Q: The target is a TfoX domain protein from Hyphomicrobiales: MDEDTIADLFSAFGPVRTRRMFGGRGLYADGLMFAIEVGGTLYLKADADHAALLESRGSVPFSYLAKGAVRTMTGFWSVPEAALDDGDDLAVLARRSLALARAAAAQKPVKKTAARPKKKTPRG

The starting nanobody is: QVQLVESGGGLVQAGGSLRLSCAASGSTSRIPMTGWYRQAPGKQRELVAAIMHHGNTYYADSVKGRFTISRGNAKNTVYLQMNSLSVEDTAVYYCAAFVVELRGLTRDLNNRDYWGQGTQVTVSS

This is the structural model for those sequences.
């Protein structure tokens, strides 16, 4: 999947940066990884609640083969087929994934990086 | 909940080809991994080839370059094209689907594997 295709898919969501990673690419917004792309398939960052929603729409978790065994990453779930054809739907799903990434970053102490947020991220 | 039906096995001379099919039906139409396994008499079952939901494939060293796993356009069927067969490829071939589901509201993973009944491949010299 090329960068122009990714930009078009996420046009309603906003600007996306990509960064190569082993086996695929990370997708970043606001400096936070909210999704990955592997073999032309997009997977969104998800907590348990987001994953349950995605599963109900036909999504599957990212899985790979290691040492002859299937391994599953529960934190990343495929984009539902309907959302690939609906930029507003995809944007809603992606914003949830970005909010999860932002919440996780805010829970970690920021000791030496850029200016800290003035308030901690509320929990949902 | 998933039923797998293999077809395409049979008797073939060495150097020949066969194409195995695995048709999936039931309550899950999206499977994170589908694989072909084989078991020869007196041997352990071994993974021959696999295809992931994202399309990446795996092949055992013994079949690399001779076998090709692919998914049909209908996405419910997975194929194993076997070329340049030798007597060492004689085995029962099994299709397997590996399904991961969230358990209701507990959100624990439920790993389930589903297997076909197997199809015999016999390669004569």
């Amino acid at each position: 999947m090329d960068e122009d295709t990714i930009a078009d898919l996420f046009s309603a969501f906003g600007p996306v940066r990509t960064r190569r990673m082993f086996g695929g690419r990370g997708l970043y917004a606001d400096g936070l990884m909210f999704a990955i792309e592997v073999g032309g398939t997009l997977y969104l960052k998800a907590d348990a609640d987001h994953a349950a929603l995605l599963e109900s729409r036909g999504s599957v978790p990212f899985s790979y083969l290691a040492k002859g065994a299937v391994r599953t990453m529960t934190g990343f779930w495929s984009v539902p087929e309907a959302a690939l054809d609906d930029g507003d739907d995809l944007a809603v799903l992606a914003r949830r994934s970005l909010a999860l990434a932002r919440a996780a970053a805010a829970q970690k102490p920021v000791k030496k990086t850029a200016a800290r947020p003035k308030k901690k991220t509320p929990r949902g | 909940q998933v039923q797998l039906v293999e077809s395409g096995g049979g008797l073939v001379q060495a150097g020949g080809s066969l194409r195995l099919s695995c048709a999936a039906s039931g309550s899950t139409s999206r499977i994170p991994m589908t694989g072909w396994y084989r078991q020869a008499p007196g041997k352990q079952r071994e993974l021959v080839a696999a295809i992931m939901h994202h399309g990446n494939t795996y092949y055992a060293d013994s079949v690399k370059g001779r076998f090709t796993i692919s998914r049909g356009n209908a996405k419910n069927t997975v194929y194993l094209q076997m070329n340049s067969l030798s007597v060492e490829d004689t085995a029962v071939y099994y299709c397997a689907a590996f399904v991961v589901e969230l358990r209701g509201l507990t959100r624990d993973l439920n790993n389930r594997d589903y297997w076909g009944q197997g199809t015999q491949v016999t390669v004569s010299s």

A: Every structure and outcome here is a computer prediction, with no laboratory measurement behind it.

Q: With residues numbered sequentially along each chain, what does H54V/V100L/R107M do to the nanobody?

A: It underperforms the start in silico. Binder position 54 in CDR2 and positions 100 and 107 in CDR3 receive nonpolar side chains, but neither design is placed reliably on the target, so contacts cannot explain why.

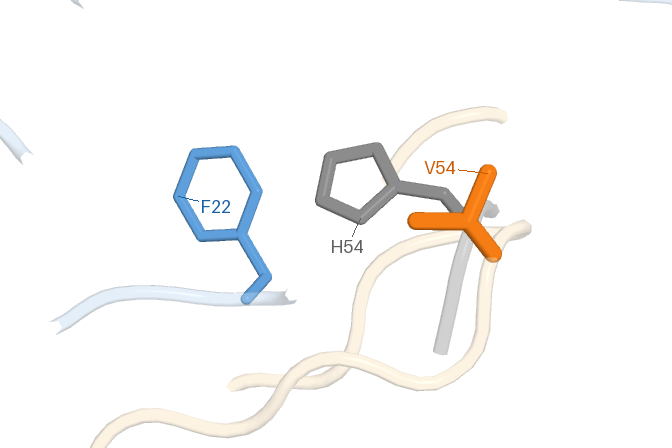
H54V near target Phe22, with the old side chain overlaid in gray, the new one in orange and the target in blue. Throughout, dashed lines are the polar contacts of just the one model drawn; some don't hold up in repeat predictions, and the text doesn't count them.

Q: What about V100Y alone?

A: It is predicted to bind worse than the start. An aromatic ring at this CDR3 position leaves the binding mode just as unresolved.

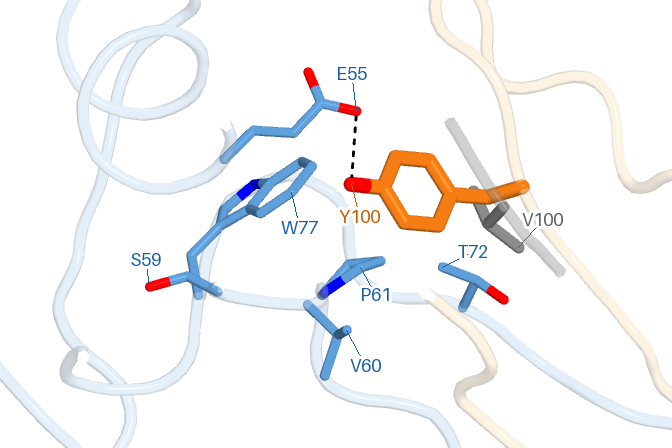
V100Y with target Glu55, Val60, Pro61 and Trp77.

Q: And R107H?

A: This substitution is predicted to be neutral. Trading the long, charged arginine for histidine produces no dependable docking, and the start remains the current lead.

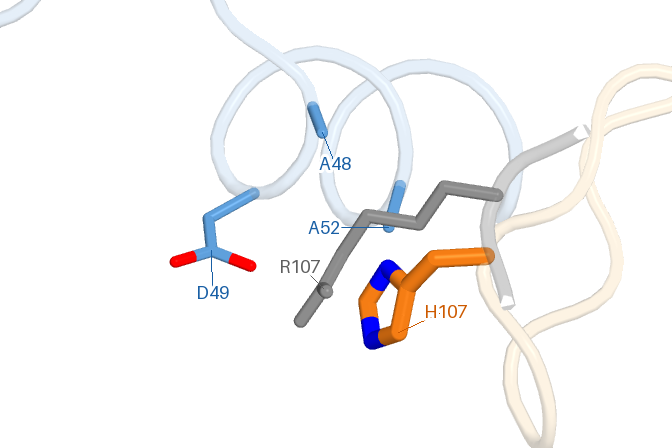
R107H with target Ala48, Asp49 and Ala52.

Q: How does P32L, in CDR1, fare?

A: It is predicted to bind far better and becomes the current lead. The complex now has a well-defined arrangement, with binder Leu32 against target Val60, Pro61, Ser63 and Val70. Leucine plausibly fills this largely nonpolar patch, and removing proline may also free the loop's backbone.

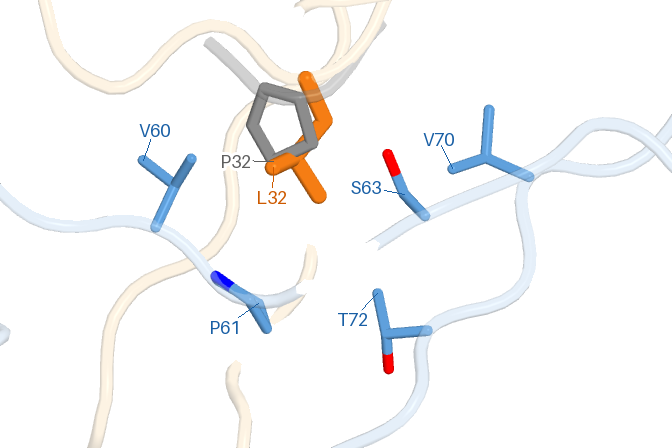
P32L with target Val60, Pro61, Ser63 and Val70.

Q: What happens with L32Y?

A: The variant is far less likely to bind, by the model, which can no longer settle on a placement. Tyrosine may be too large and rigid for the space leucine occupies between target Val60 and Val70.

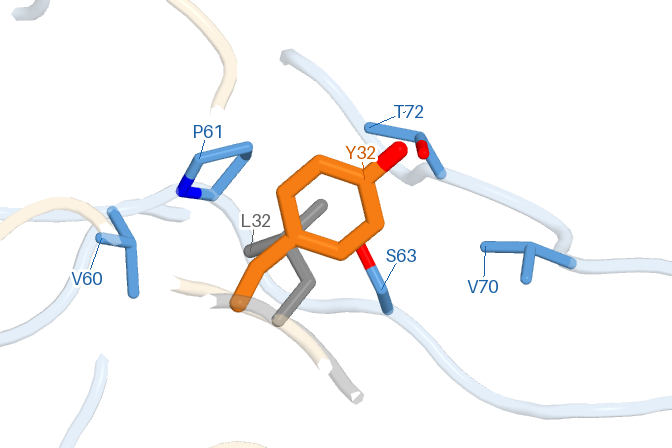
L32Y with target Val60, Pro61, Ser63 and Val70.

Q: And with R30K/L32W/R107W?

A: That combination is predicted to be severely damaging, and the docking becomes uncertain. In the current lead, binder Arg30 forms a salt bridge with target Glu55 and hydrogen-bonds to its backbone, while binder Arg107 rests on target Ala48. Tryptophan might crowd the Leu32 site, but the trial cannot separate the three effects.

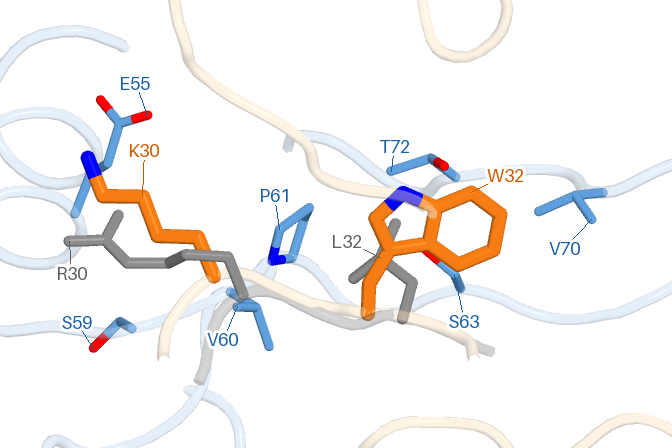
L32W and R30K with target Glu55, Val60, Pro61 and Val70.

Q: What comes of N56I/E101N/L109V?

A: It outperforms the current lead in silico, and all three substitutions are carried forward. Binder Ile56, like the asparagine before it, only grazes target Val38 and Gly39, and position 101 has no consistent partner either way. Binder Leu109 lies against target Thr72, Thr74 and Trp77, whereas Val109 just brushes Thr72. Elsewhere, binder Tyr58 gains a hydrogen bond to the target Leu65 backbone, and binder Arg107 leaves target Ala48. The loops may be resettling, though no single substitution can take the credit.

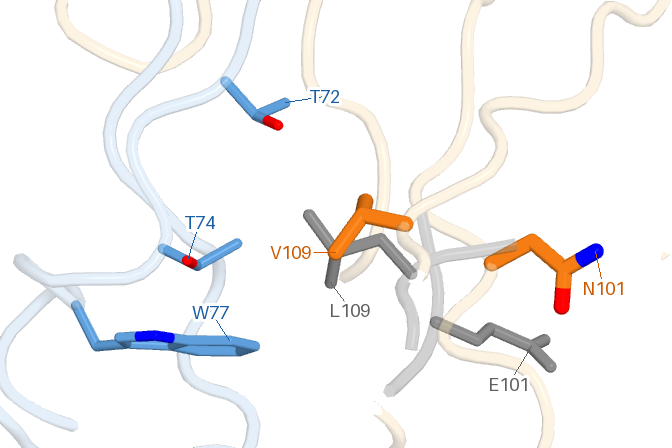
L109V and E101N with target Thr72, Thr74 and Trp77.

Q: How does L32S compare?

A: It is predicted to be deleterious. Serine keeps only a faint touch on target Ser63, giving up Val60, Pro61 and Val70. Binder Leu102 picks up target Ala51 and a backbone hydrogen bond to Glu55, apparently too little to replace that nonpolar packing.

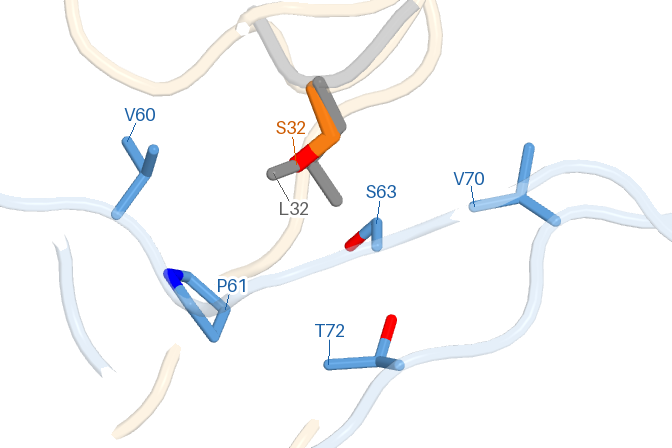
L32S with target Val60, Pro61, Ser63 and Val70.

Q: What about M52L/V100P/N111Q?

A: These are predicted to be tolerated, without a gain, so the current lead stays. Binder Leu52 takes over methionine's contacts with target Ser63 and Tyr64, and Pro100 takes over valine's with target Pro61. Binder Gln111 newly meets target Val70 and hydrogen-bonds to its backbone, and binder Arg30 reaches target Val60, but the bond from binder Tyr58 disappears. Gains and losses may cancel.

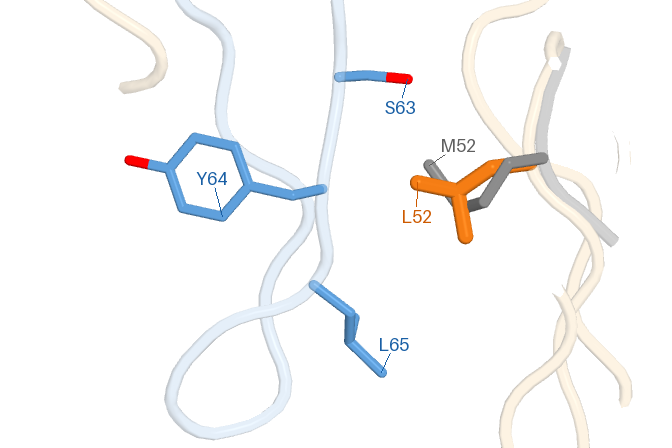
M52L with target Ser63, Tyr64 and Leu65.

Q: And G104R?

A: The model finds it about as likely to bind as the current lead, and it is not kept. Neither glycine nor arginine engages the target consistently from this CDR3 position.

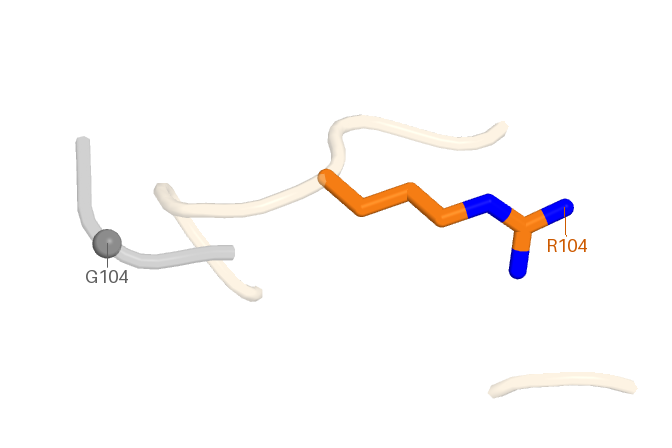
G104R, overlaid, with no target residue near enough to draw.

Q: What is the result of R30Y/L32E/L105I?

A: It underperforms by a wide margin in silico, with no trustworthy complex. Binder Tyr30 cannot reproduce the salt bridge to target Glu55, and Glu32 would bring charge to a mostly nonpolar patch. Those seem likelier causes than replacing binder Leu105, which has no regular contact in the current lead, but none is isolated.

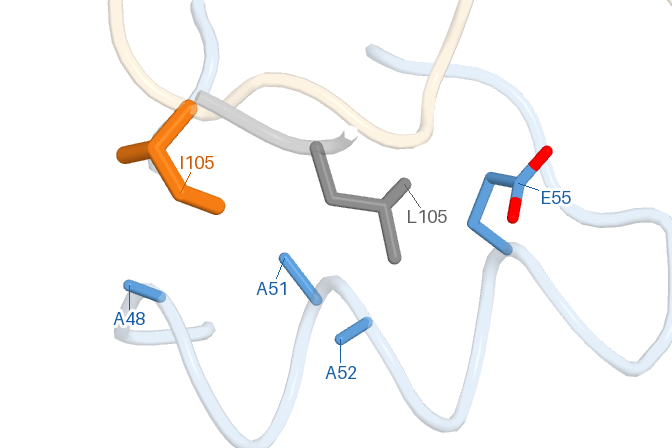
L105I, overlaid, with target Ala48, Ala51, Ala52 and Glu55.

Q: What does R112P do?

A: It is predicted to be strongly advantageous and gives the new current lead. Neither residue holds a contact with the target, so the effect looks indirect: proline restricts the backbone and may favor a better-fitting CDR3 shape. Binder Leu105 gains a main-chain hydrogen bond with target Thr72, while binder His54 and Val100 reach target Thr41 and Val60, respectively. Binder Arg30 loses its packing and backbone bond with target Glu55 but keeps the salt bridge.

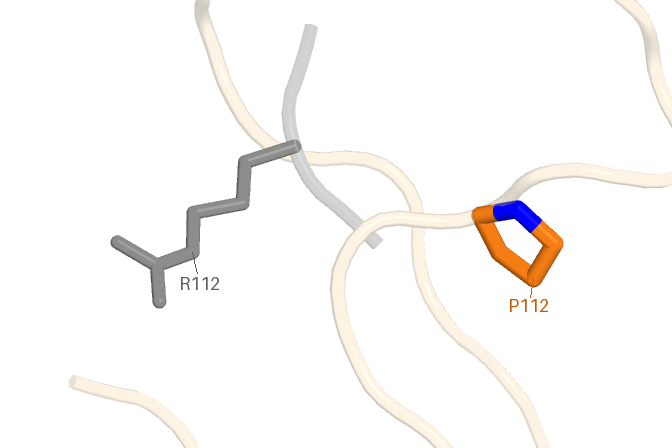
R112P, overlaid, with no target residue near enough to draw.

Q: How about I56Y/V100E/V109I?

A: This variant is predicted to bind worse. Binder Tyr56 keeps target Gly39, adds Val38 and hydrogen-bonds to the Gly23 backbone. Binder Ile109 preserves what valine now does, lying against target Leu65 and Gly68 with a main-chain bond to the latter. Binder Glu100, however, trades target Val60 for Trp77 and sits near target Glu55, and binder Met33 loses target Val70. Repulsion between the glutamates is a plausible but unproven cause.

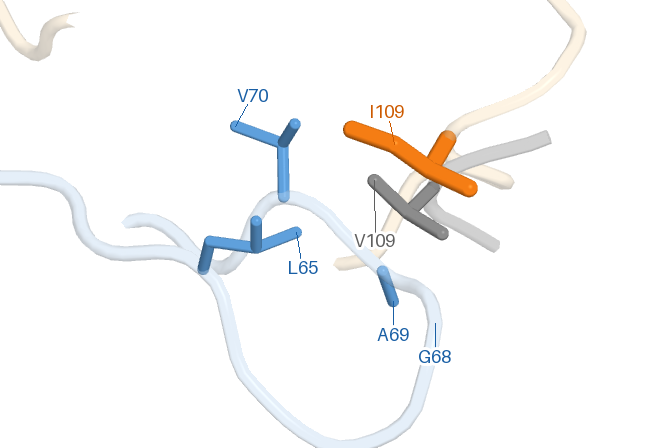
V109I with target Leu65, Gly68, Ala69 and Val70.

Q: And Y58N, in CDR2?

A: The prediction is neutral, so tyrosine stays. Asparagine still leans on target Leu65 without the hydrogen bond to its backbone, which suggests that bond adds little here.

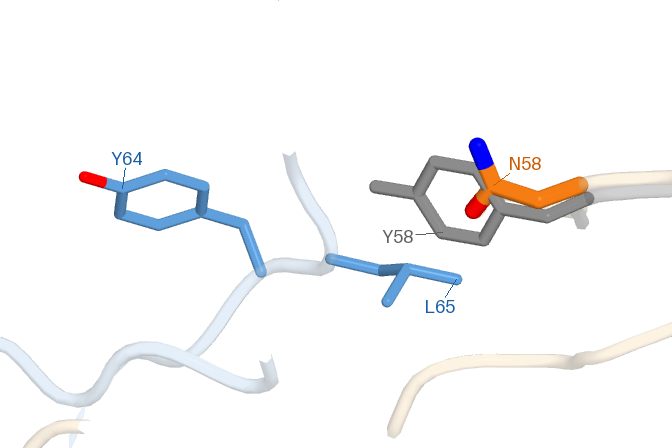
Y58N with target Tyr64 and Leu65.

Q: What follows from S29P/I56T/L105Y?

A: The design is less likely to bind, by the model. Binder Pro29 loses serine's light touch on target Gly58 and Val60. Binder Thr56 gives up target Gly39 and only skims Val38. Binder Tyr105 retains target Thr74 and the main-chain bond with Thr72, but no longer packs against Thr72. These small losses may add up.

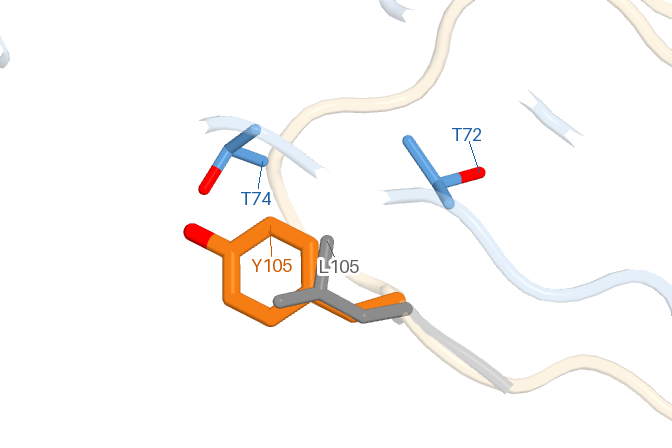
L105Y with target Thr72 and Thr74.

Q: How does Y58T fare?

A: It performs on a par with the current lead in silico and is not adopted. Threonine also keeps the contact with target Leu65 and drops the hydrogen bond, so the aromatic ring seems dispensable.

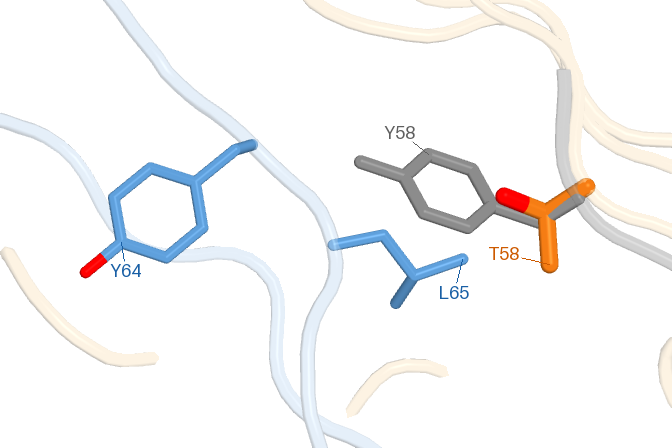
Y58T with target Tyr64 and Leu65.

Q: And L32I?

A: It is predicted to be tolerated, with no advantage, and leucine stays. Isoleucine loses target Pro61 but holds Val60 and Ser63, so similar size and nonpolar character appear sufficient.

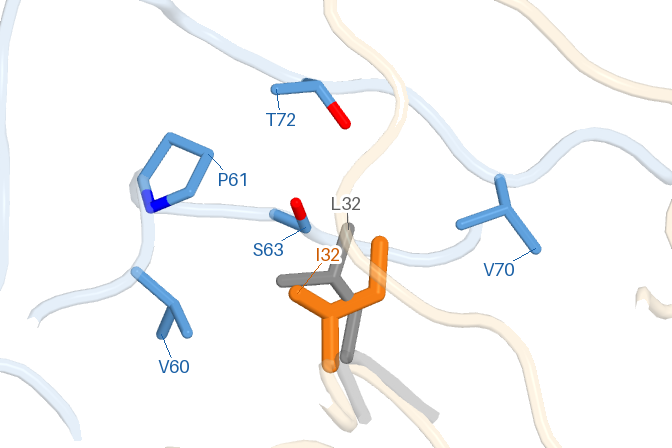
L32I with target Val60, Pro61, Ser63 and Val70.

Q: Which design ranks highest overall?

A: The one carrying P32L/N56I/E101N/L109V/R112P, which is predicted to bind far better than the start: QVQLVESGGGLVQAGGSLRLSCAASGSTSRILMTGWYRQAPGKQRELVAAIMHHGITYYADSVKGRFTISRGNAKNTVYLQMNSLSVEDTAVYYCAAFVVNLRGLTRDVNNPDYWGQGTQVTVSS

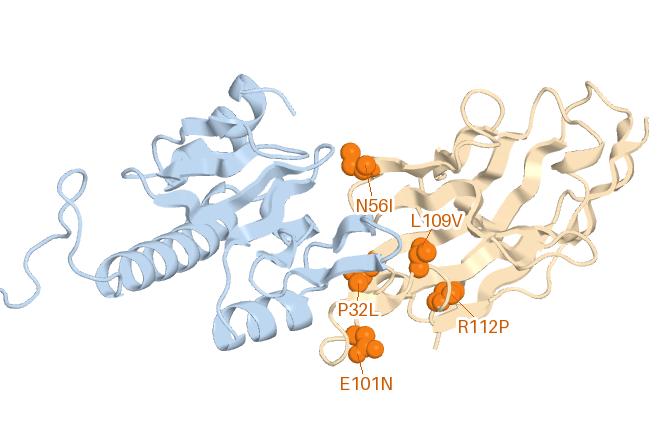
The final complex, with the target in pale blue, the binder in pale orange and the side chains that differ from the start as orange spheres.

Q: What does this target want from a binder?

A: The predictions favor a medium-sized aliphatic side chain, leucine or isoleucine, at binder position 32, facing target Val60 and Ser63. They also favor proline at binder position 112, probably for loop shape. In that setting, binder Leu105, Arg107 and Val109 form main-chain hydrogen bonds with target Thr72, Val70 and Gly68, respectively.

Nonpolar packing surrounds these in the model: binder Met33 and Phe98 on target Val70, binder Val100 on target Val60 and Pro61, and binder Met52 on target Ser63 and Tyr64. Polar links join binder Arg30, His53 and His54 to target Glu55, Tyr43 and the Ser63 backbone, though no trial isolates their value. Binder position 58 accepts tyrosine, asparagine or threonine.

The predictions argue against proline, serine or tyrosine at binder position 32. Less certainly, because the evidence comes from combined substitutions, they discourage tryptophan or glutamate there, replacing binder Arg30, and placing a negative charge at binder position 100, beside target Glu55.